Client: The target is a secretion protein from Providencia, possibly just one domain of it, and the binder is an 85-residue minibinder.

Target sequence: MAQLDAVTEYLYRKGKQPQKAFFNNSSIFIGWKVEFTHFELTYRLNDKELIICDFSSTAHSKNKRMATISFIKFIHELESCCFDFNSIRGLLLASPNPEVTELRERLAQSLLSQGATWEMINGDNWLVYLLNKNRI

Starting binder: MSEEEKVELMRFLTVLLLSMMPKPENEEQRELVEEFRRLYKPGYEGNPEGLTIEEMKEGAELMQKSPNPREAFFEWMRRYRRRKQ

Predicted starting complex, target first:
Amino acid sequence: MAQLDAVTEYLYRKGKQPQKAFFNNSSIFIGWKVEFTHFELTYRLNDKELIICDFSSTAHSKNKRMATISFIKFIHELESCCFDFNSIRGLLLASPNPEVTELRERLAQSLLSQGATWEMINGDNWLVYLLNKNRI
Amino acid sequence: MSEEEKVELMRFLTVLLLSMMPKPENEEQRELVEEFRRLYKPGYEGNPEGLTIEEMKEGAELMQKSPNPREAFFEWMRRYRRRKQ
């Protein structure tokens, strides 16, 4: 039975309209997709981890820098909340599209400067941001 | 479908399955997890020795339809292993 995760519930309260995203033309649920002013995010909350399934700049913005800055602000907003998950992680897989690659590299560098780390999980190198609920 | 589109579709399945991977609790389960690890990256790269999009879809569907996604993952990998023997 589908139940709203805490992040999706939070986004609804903030006036966002996250929508279910499915793989291609199937019933396979990928995660929730939400649009912000400068970025689009597809995410899924797994028990103790927020998985970033996809990140892109919005068509109207076309500004990779603002997309990245805005996402960092969103992450800090989540960090300031009392969510029960411990980390945010994403898998930065190769893309044949150079604009997508540049955006992912820019995001990775920004997150690393914020304290994210690379972690090898099941043979792949994930970018992991640990939430620090005691930061003041 | 273009090569770029195929890679992006495979990326979504890869992230999905990797994010749902169960922790093994016995030797058989460890072997099944290790086999999945050996197969998904070549599959993502288009290598015919790796998992195909269809095989990855099968795994995702079994896990999402099952009341016990953990057991569905191991059963999916057992089916795969039997099919290849």

What does the site look like?

Consultant: It spans strands carrying target I30, D54 and W126, loops around F23, L93 and N122, and a helix bearing R104. Binder helix 1 lies across it, flanked by helices 2 and 3. All structures and outcomes here are computed, not measured. Each mutant is compared with the reference, the best design so far.

Client: Could you help me understand how E8->R/M20->F affects recognition of the target?

Consultant: Predicted recognition suffers greatly, and no reliable binding pose emerges. Binder E8, in helix 1, forms a salt bridge with target R104, though it also sits near the like-charged D54. Arginine would turn that bridge into a repulsion. Binder M20 has no steady contact, but a ring there might disturb packing, so neither swap can be blamed alone.

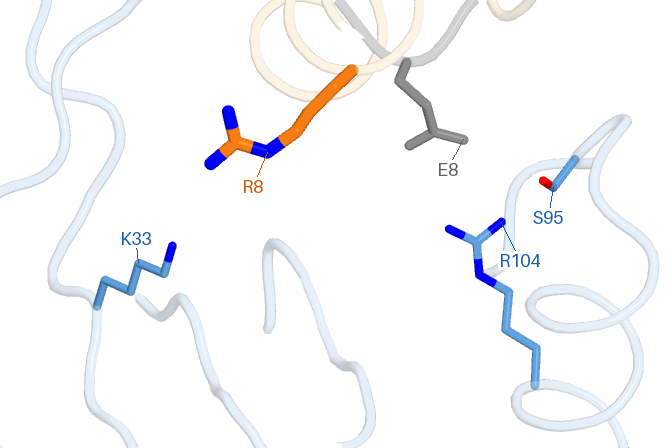
E8->R near target K33, S95 and R104, with the old side chain gray, the new one orange and target residues blue. These views use one predicted model apiece and draw its polar contacts as dashes; the text goes by what most predictions agree on, which may be fewer bonds.

Client: Would you expect L13->Y to destabilise the complex?

Consultant: Yes, it is predicted to be much less stable, with no convincing pose. Binder L13, in helix 1, rests against target F23. Tyrosine's larger ring and polar hydroxyl may not fit that hydrophobic contact.

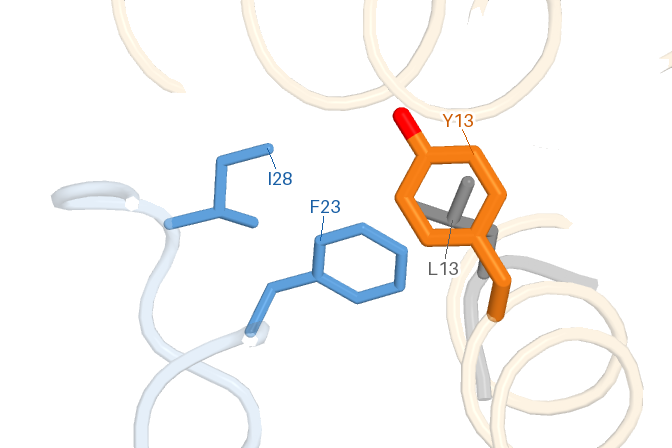
L13->Y beside target F23 and I28.

Client: Tell me whether L16->I affects binding.

Consultant: It seems to: predicted binding weakens. Binder L16 only grazes target I28, F29, I30 and R44. Isoleucine settles against I30, but binder T14 loses target L93. Branching next to the backbone may shift how helix 1 sits.

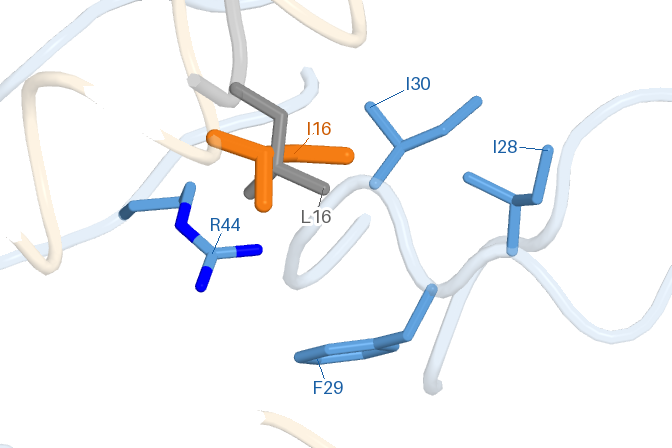
L16->I among target I28, F29, I30 and R44.

Client: How does E8->K/Y40->M change recognition?

Consultant: Recognition suffers in the prediction. Binder E8 gives up its bridge to target R104, and Y40, in helix 2, its hydrogen bonds to target D124 and the N122 backbone. Neither replacement finds a steady partner, and binder R11 loses its bond to the target C53 backbone. Either swap could be responsible.

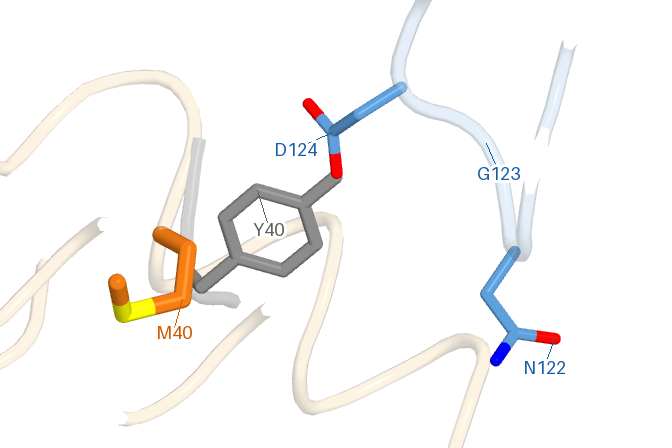
Y40->M near target N122, G123 and D124.

Client: Would V7->T destabilise the complex?

Consultant: No, it is predicted to be stabilised, and this mutant becomes the reference. Binder position 7, in helix 1, touches target P96 both before and after. Threonine is valine's shape with a hydroxyl replacing a methyl, which might suit the interface edge, but the contacts don't explain the gain.

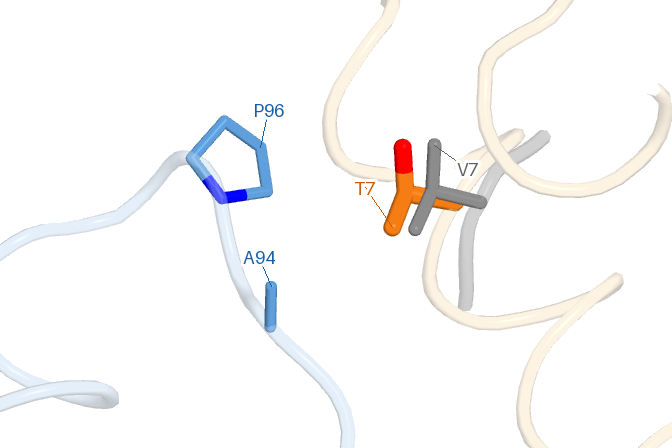
V7->T beside target A94 and P96.

Client: Does F12->L affect binding?

Consultant: It doesn't appear to in the model, so F12 stays. This helix 1 ring lies against target I30 and D54, while leucine keeps only D54. The reach to I30 seems dispensable.

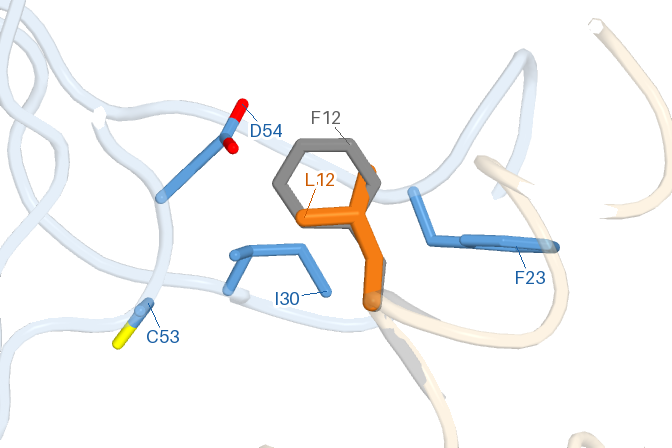
F12->L with target F23, I30, C53 and D54.

Client: I wonder what Q64->E does to recognition.

Consultant: Predicted recognition drops sharply, leaving no dependable pose. Binder Q64, in helix 3, leans on target I28 and F29 and hydrogen-bonds to the F29 backbone. Glutamate has nearly the same shape but lacks the amide's donor group, and probably pays heavily to hold a charge against this hydrophobic patch.

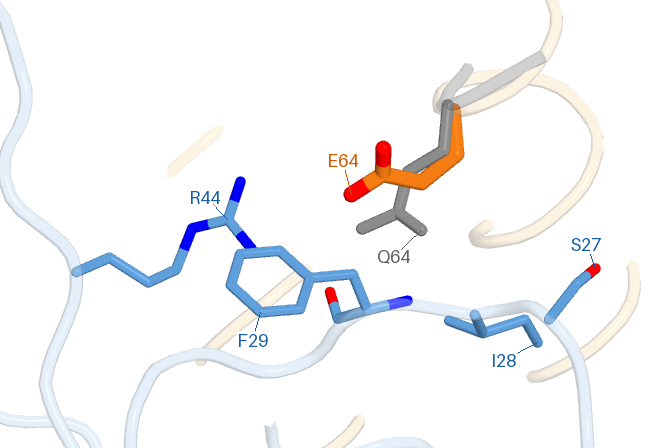
Q64->E near target S27, I28, F29 and R44.

Client: Would you expect T14->I to make the complex less stable?

Consultant: No, the modelled complex is stabilised, and I14 joins T7 in the reference. Both side chains meet target L93 from helix 1, but isoleucine offers more hydrocarbon, plausibly a better match for a leucine. Binder L18 also regains its starting contact with target W126.

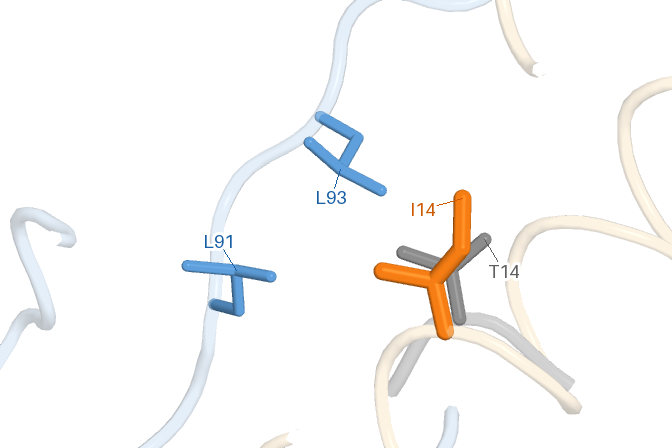
T14->I beside target L91 and L93.

Client: Tell me whether K6->R/N68->S alters binding.

Consultant: It seems to: predicted binding improves, and both swaps are carried forward. Neither binder position, 6 in helix 1 or 68 in a loop, steadily touches the target before or after. Elsewhere, binder L9 gains target N24 and binder M21 leaves target N122. The effect may be indirect, and neither swap can take sole credit.

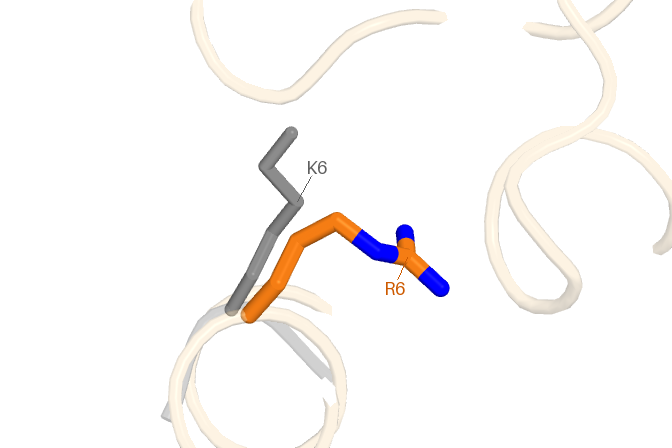
K6->R, with no target residue close enough to draw.

Client: What is the effect of E61->S on recognition?

Consultant: Predicted recognition looks essentially the same, so the reference keeps E61. Glutamate and serine both touch target I28 from helix 3, suggesting that neither length nor charge matters much here.

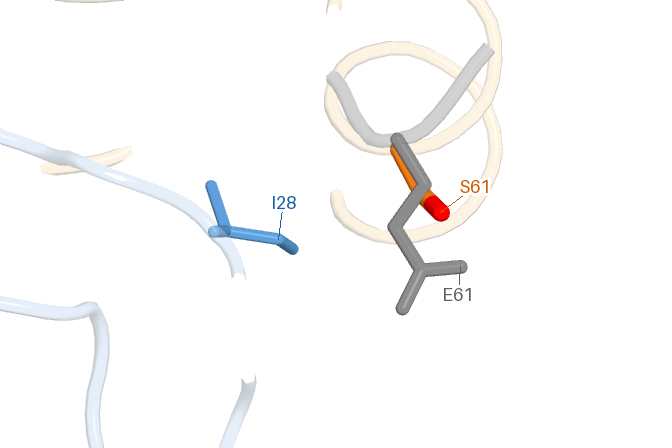
E61->S beside target I28.

Client: Would L18->N/Y44->S destabilise the complex?

Consultant: Yes, the prediction is a less stable complex. Binder L18 sits against target D124 and W126. Asparagine still touches W126 and hydrogen-bonds to both, as well as to the I121 and N122 backbone. Binder Y44, in helix 2, covers target L93 and A94 and bonds to the A94 backbone, all of which serine gives up. Binder V15 and M21 pick up target C53 and N122, respectively, but I14 loses L93. The new bonds may not repay the lost hydrophobic packing, though the swaps can't be separated.

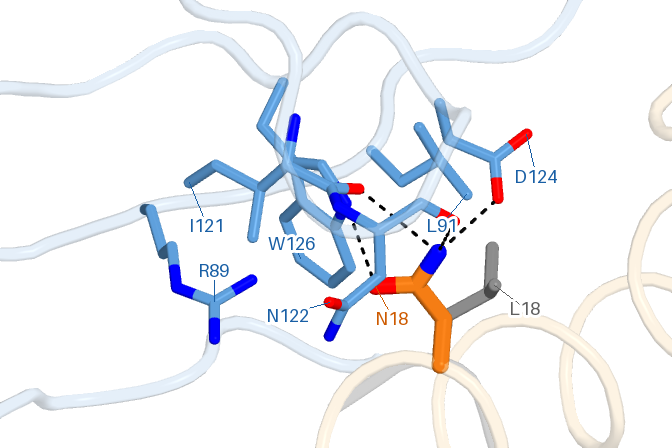
L18->N among target I121, N122, D124 and W126.

Client: Does Y44->F change how the binder binds?

Consultant: It doesn't appear to in the prediction, and Y44 stays. Phenylalanine loses the hydrogen bond to target A94 but still covers L93 and A94. The hydroxyl looks expendable as long as the ring remains.

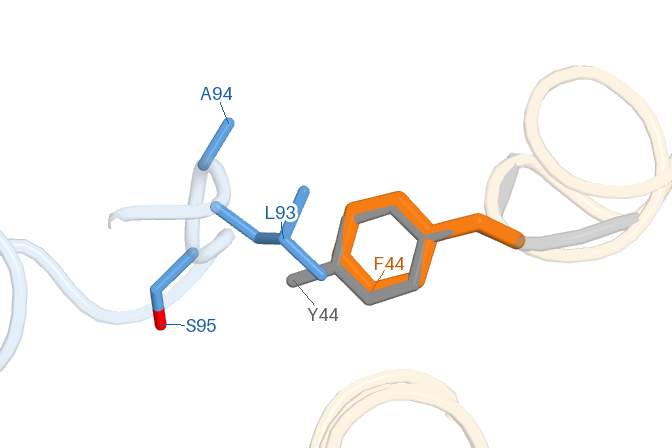
Y44->F with target L93, A94 and S95.

Client: Could you explain how L9->K affects recognition?

Consultant: Modelled recognition is about the same, so L9 is retained. Both residues reach target F23 and N24 from helix 1. Lysine's hydrocarbon stem can probably stand in for leucine while its charged tip stays in water.

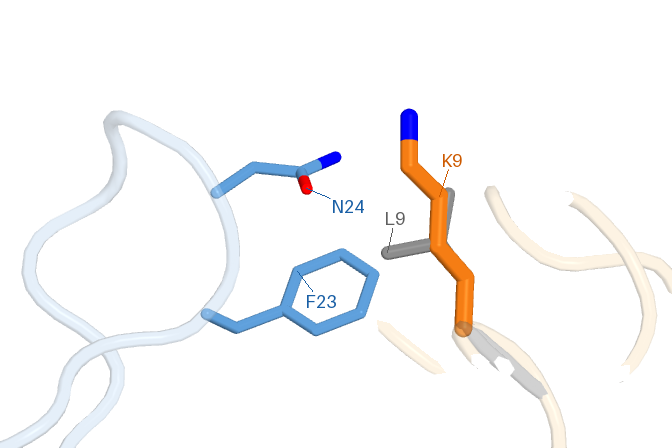
L9->K beside target F23 and N24.

Client: Would you expect R11->K to destabilise the complex?

Consultant: No, predicted stability stays about level, and R11 remains. Lysine preserves the salt bridge to target D54 and the contact with L93, and is still near the like-charged R104. It loses the bond to the C53 backbone and the packing against R104. Binder F12 gains target T42, while I14 loses L93. The positive charge may matter more than arginine's particular shape.

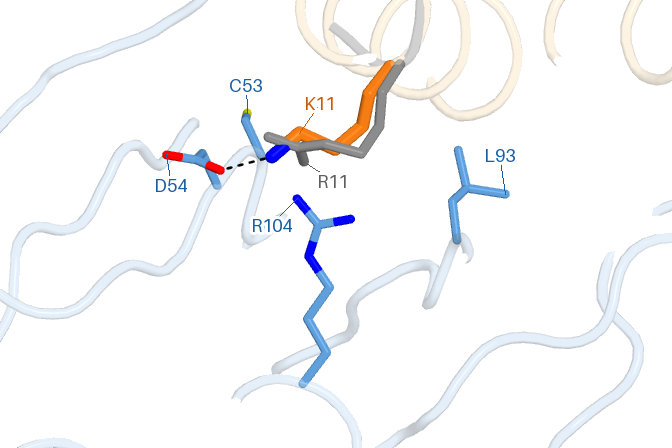
R11->K among target C53, D54, L93 and R104.

Client: Tell me whether F12->L/E61->D affects binding.

Consultant: It doesn't appear to: computed binding is similar, so neither swap is kept. Leucine again holds target D54 and lets go of I30, aspartate touches I28 as glutamate does, and binder V15 gains target C53. This fits the tolerance each position shows on its own.

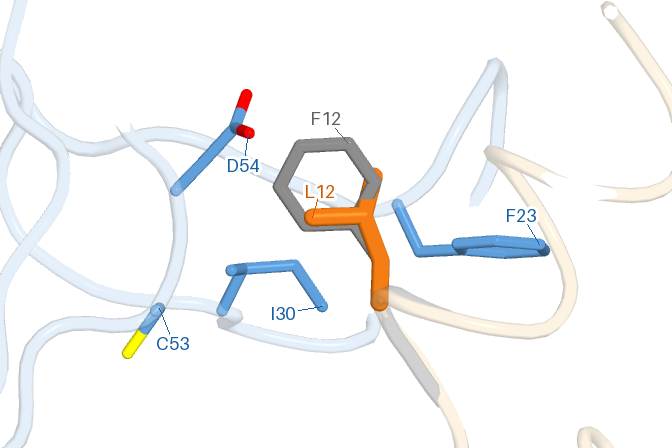
F12->L near target F23, I30, C53 and D54.

Client: And what does Y40->L do to recognition?

Consultant: Predicted recognition suffers badly, and Y40 stays. In the reference it presses against target D124 and hydrogen-bonds to it, whereas leucine makes no steady contact. Binder Y44 takes up D124 and drops its bond to A94. Binder M21 gains target N122, but L9 loses N24 and I14 loses L93. Like methionine earlier, leucine has neither ring nor hydroxyl, which suggests that this spot needs tyrosine's reach and hydrogen bonding.

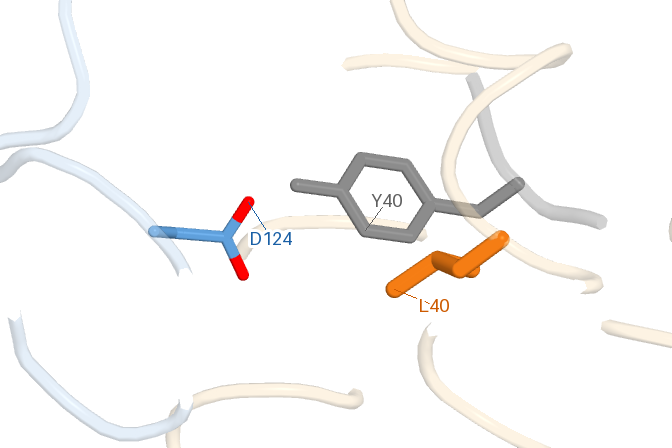
Y40->L beside target D124.

Client: Which design comes out best overall?

Consultant: The one carrying K6->R/V7->T/T14->I/N68->S. It is predicted to bind far better than the starting design, with a confidently modelled interface.

Final binder: MSEEERTELMRFLIVLLLSMMPKPENEEQRELVEEFRRLYKPGYEGNPEGLTIEEMKEGAELMQKSPSPREAFFEWMRRYRRRKQ

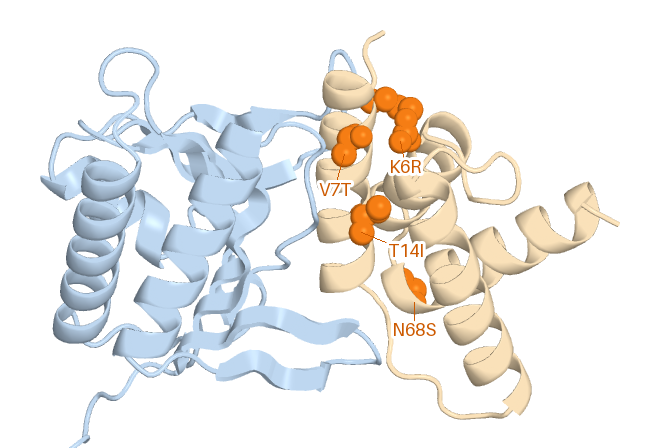
The final complex, with the target pale blue, the binder pale orange and the changed side chains as orange spheres.

Client: So what does this target want from a binder?

Consultant: The predictions favor hydrophobic packing held in place by well-positioned polar groups. On the binder, that means leucine at 13 against target F23, isoleucine at 14 against L93, tyrosine at 40 for D124, and neutral glutamine at 64 for the F29 backbone. They also favor threonine at 7, leucine at 16, and R6 with S68 as a pair.

Position 11 takes either arginine or lysine opposite target D54, and 44 either tyrosine or phenylalanine over L93 and A94. Positions 9, 12 and 61 tolerate the swaps tried. Keeping binder E8 opposite target R104 and L18 on W126 looks prudent, though they change only in paired swaps.

The predictions argue against tyrosine at 13, isoleucine at 16, an aliphatic side chain at 40 and a negative charge at 64. Less certainly, they disfavor a positive charge at 8 and trading the packing at 18 and 44 for small polar groups.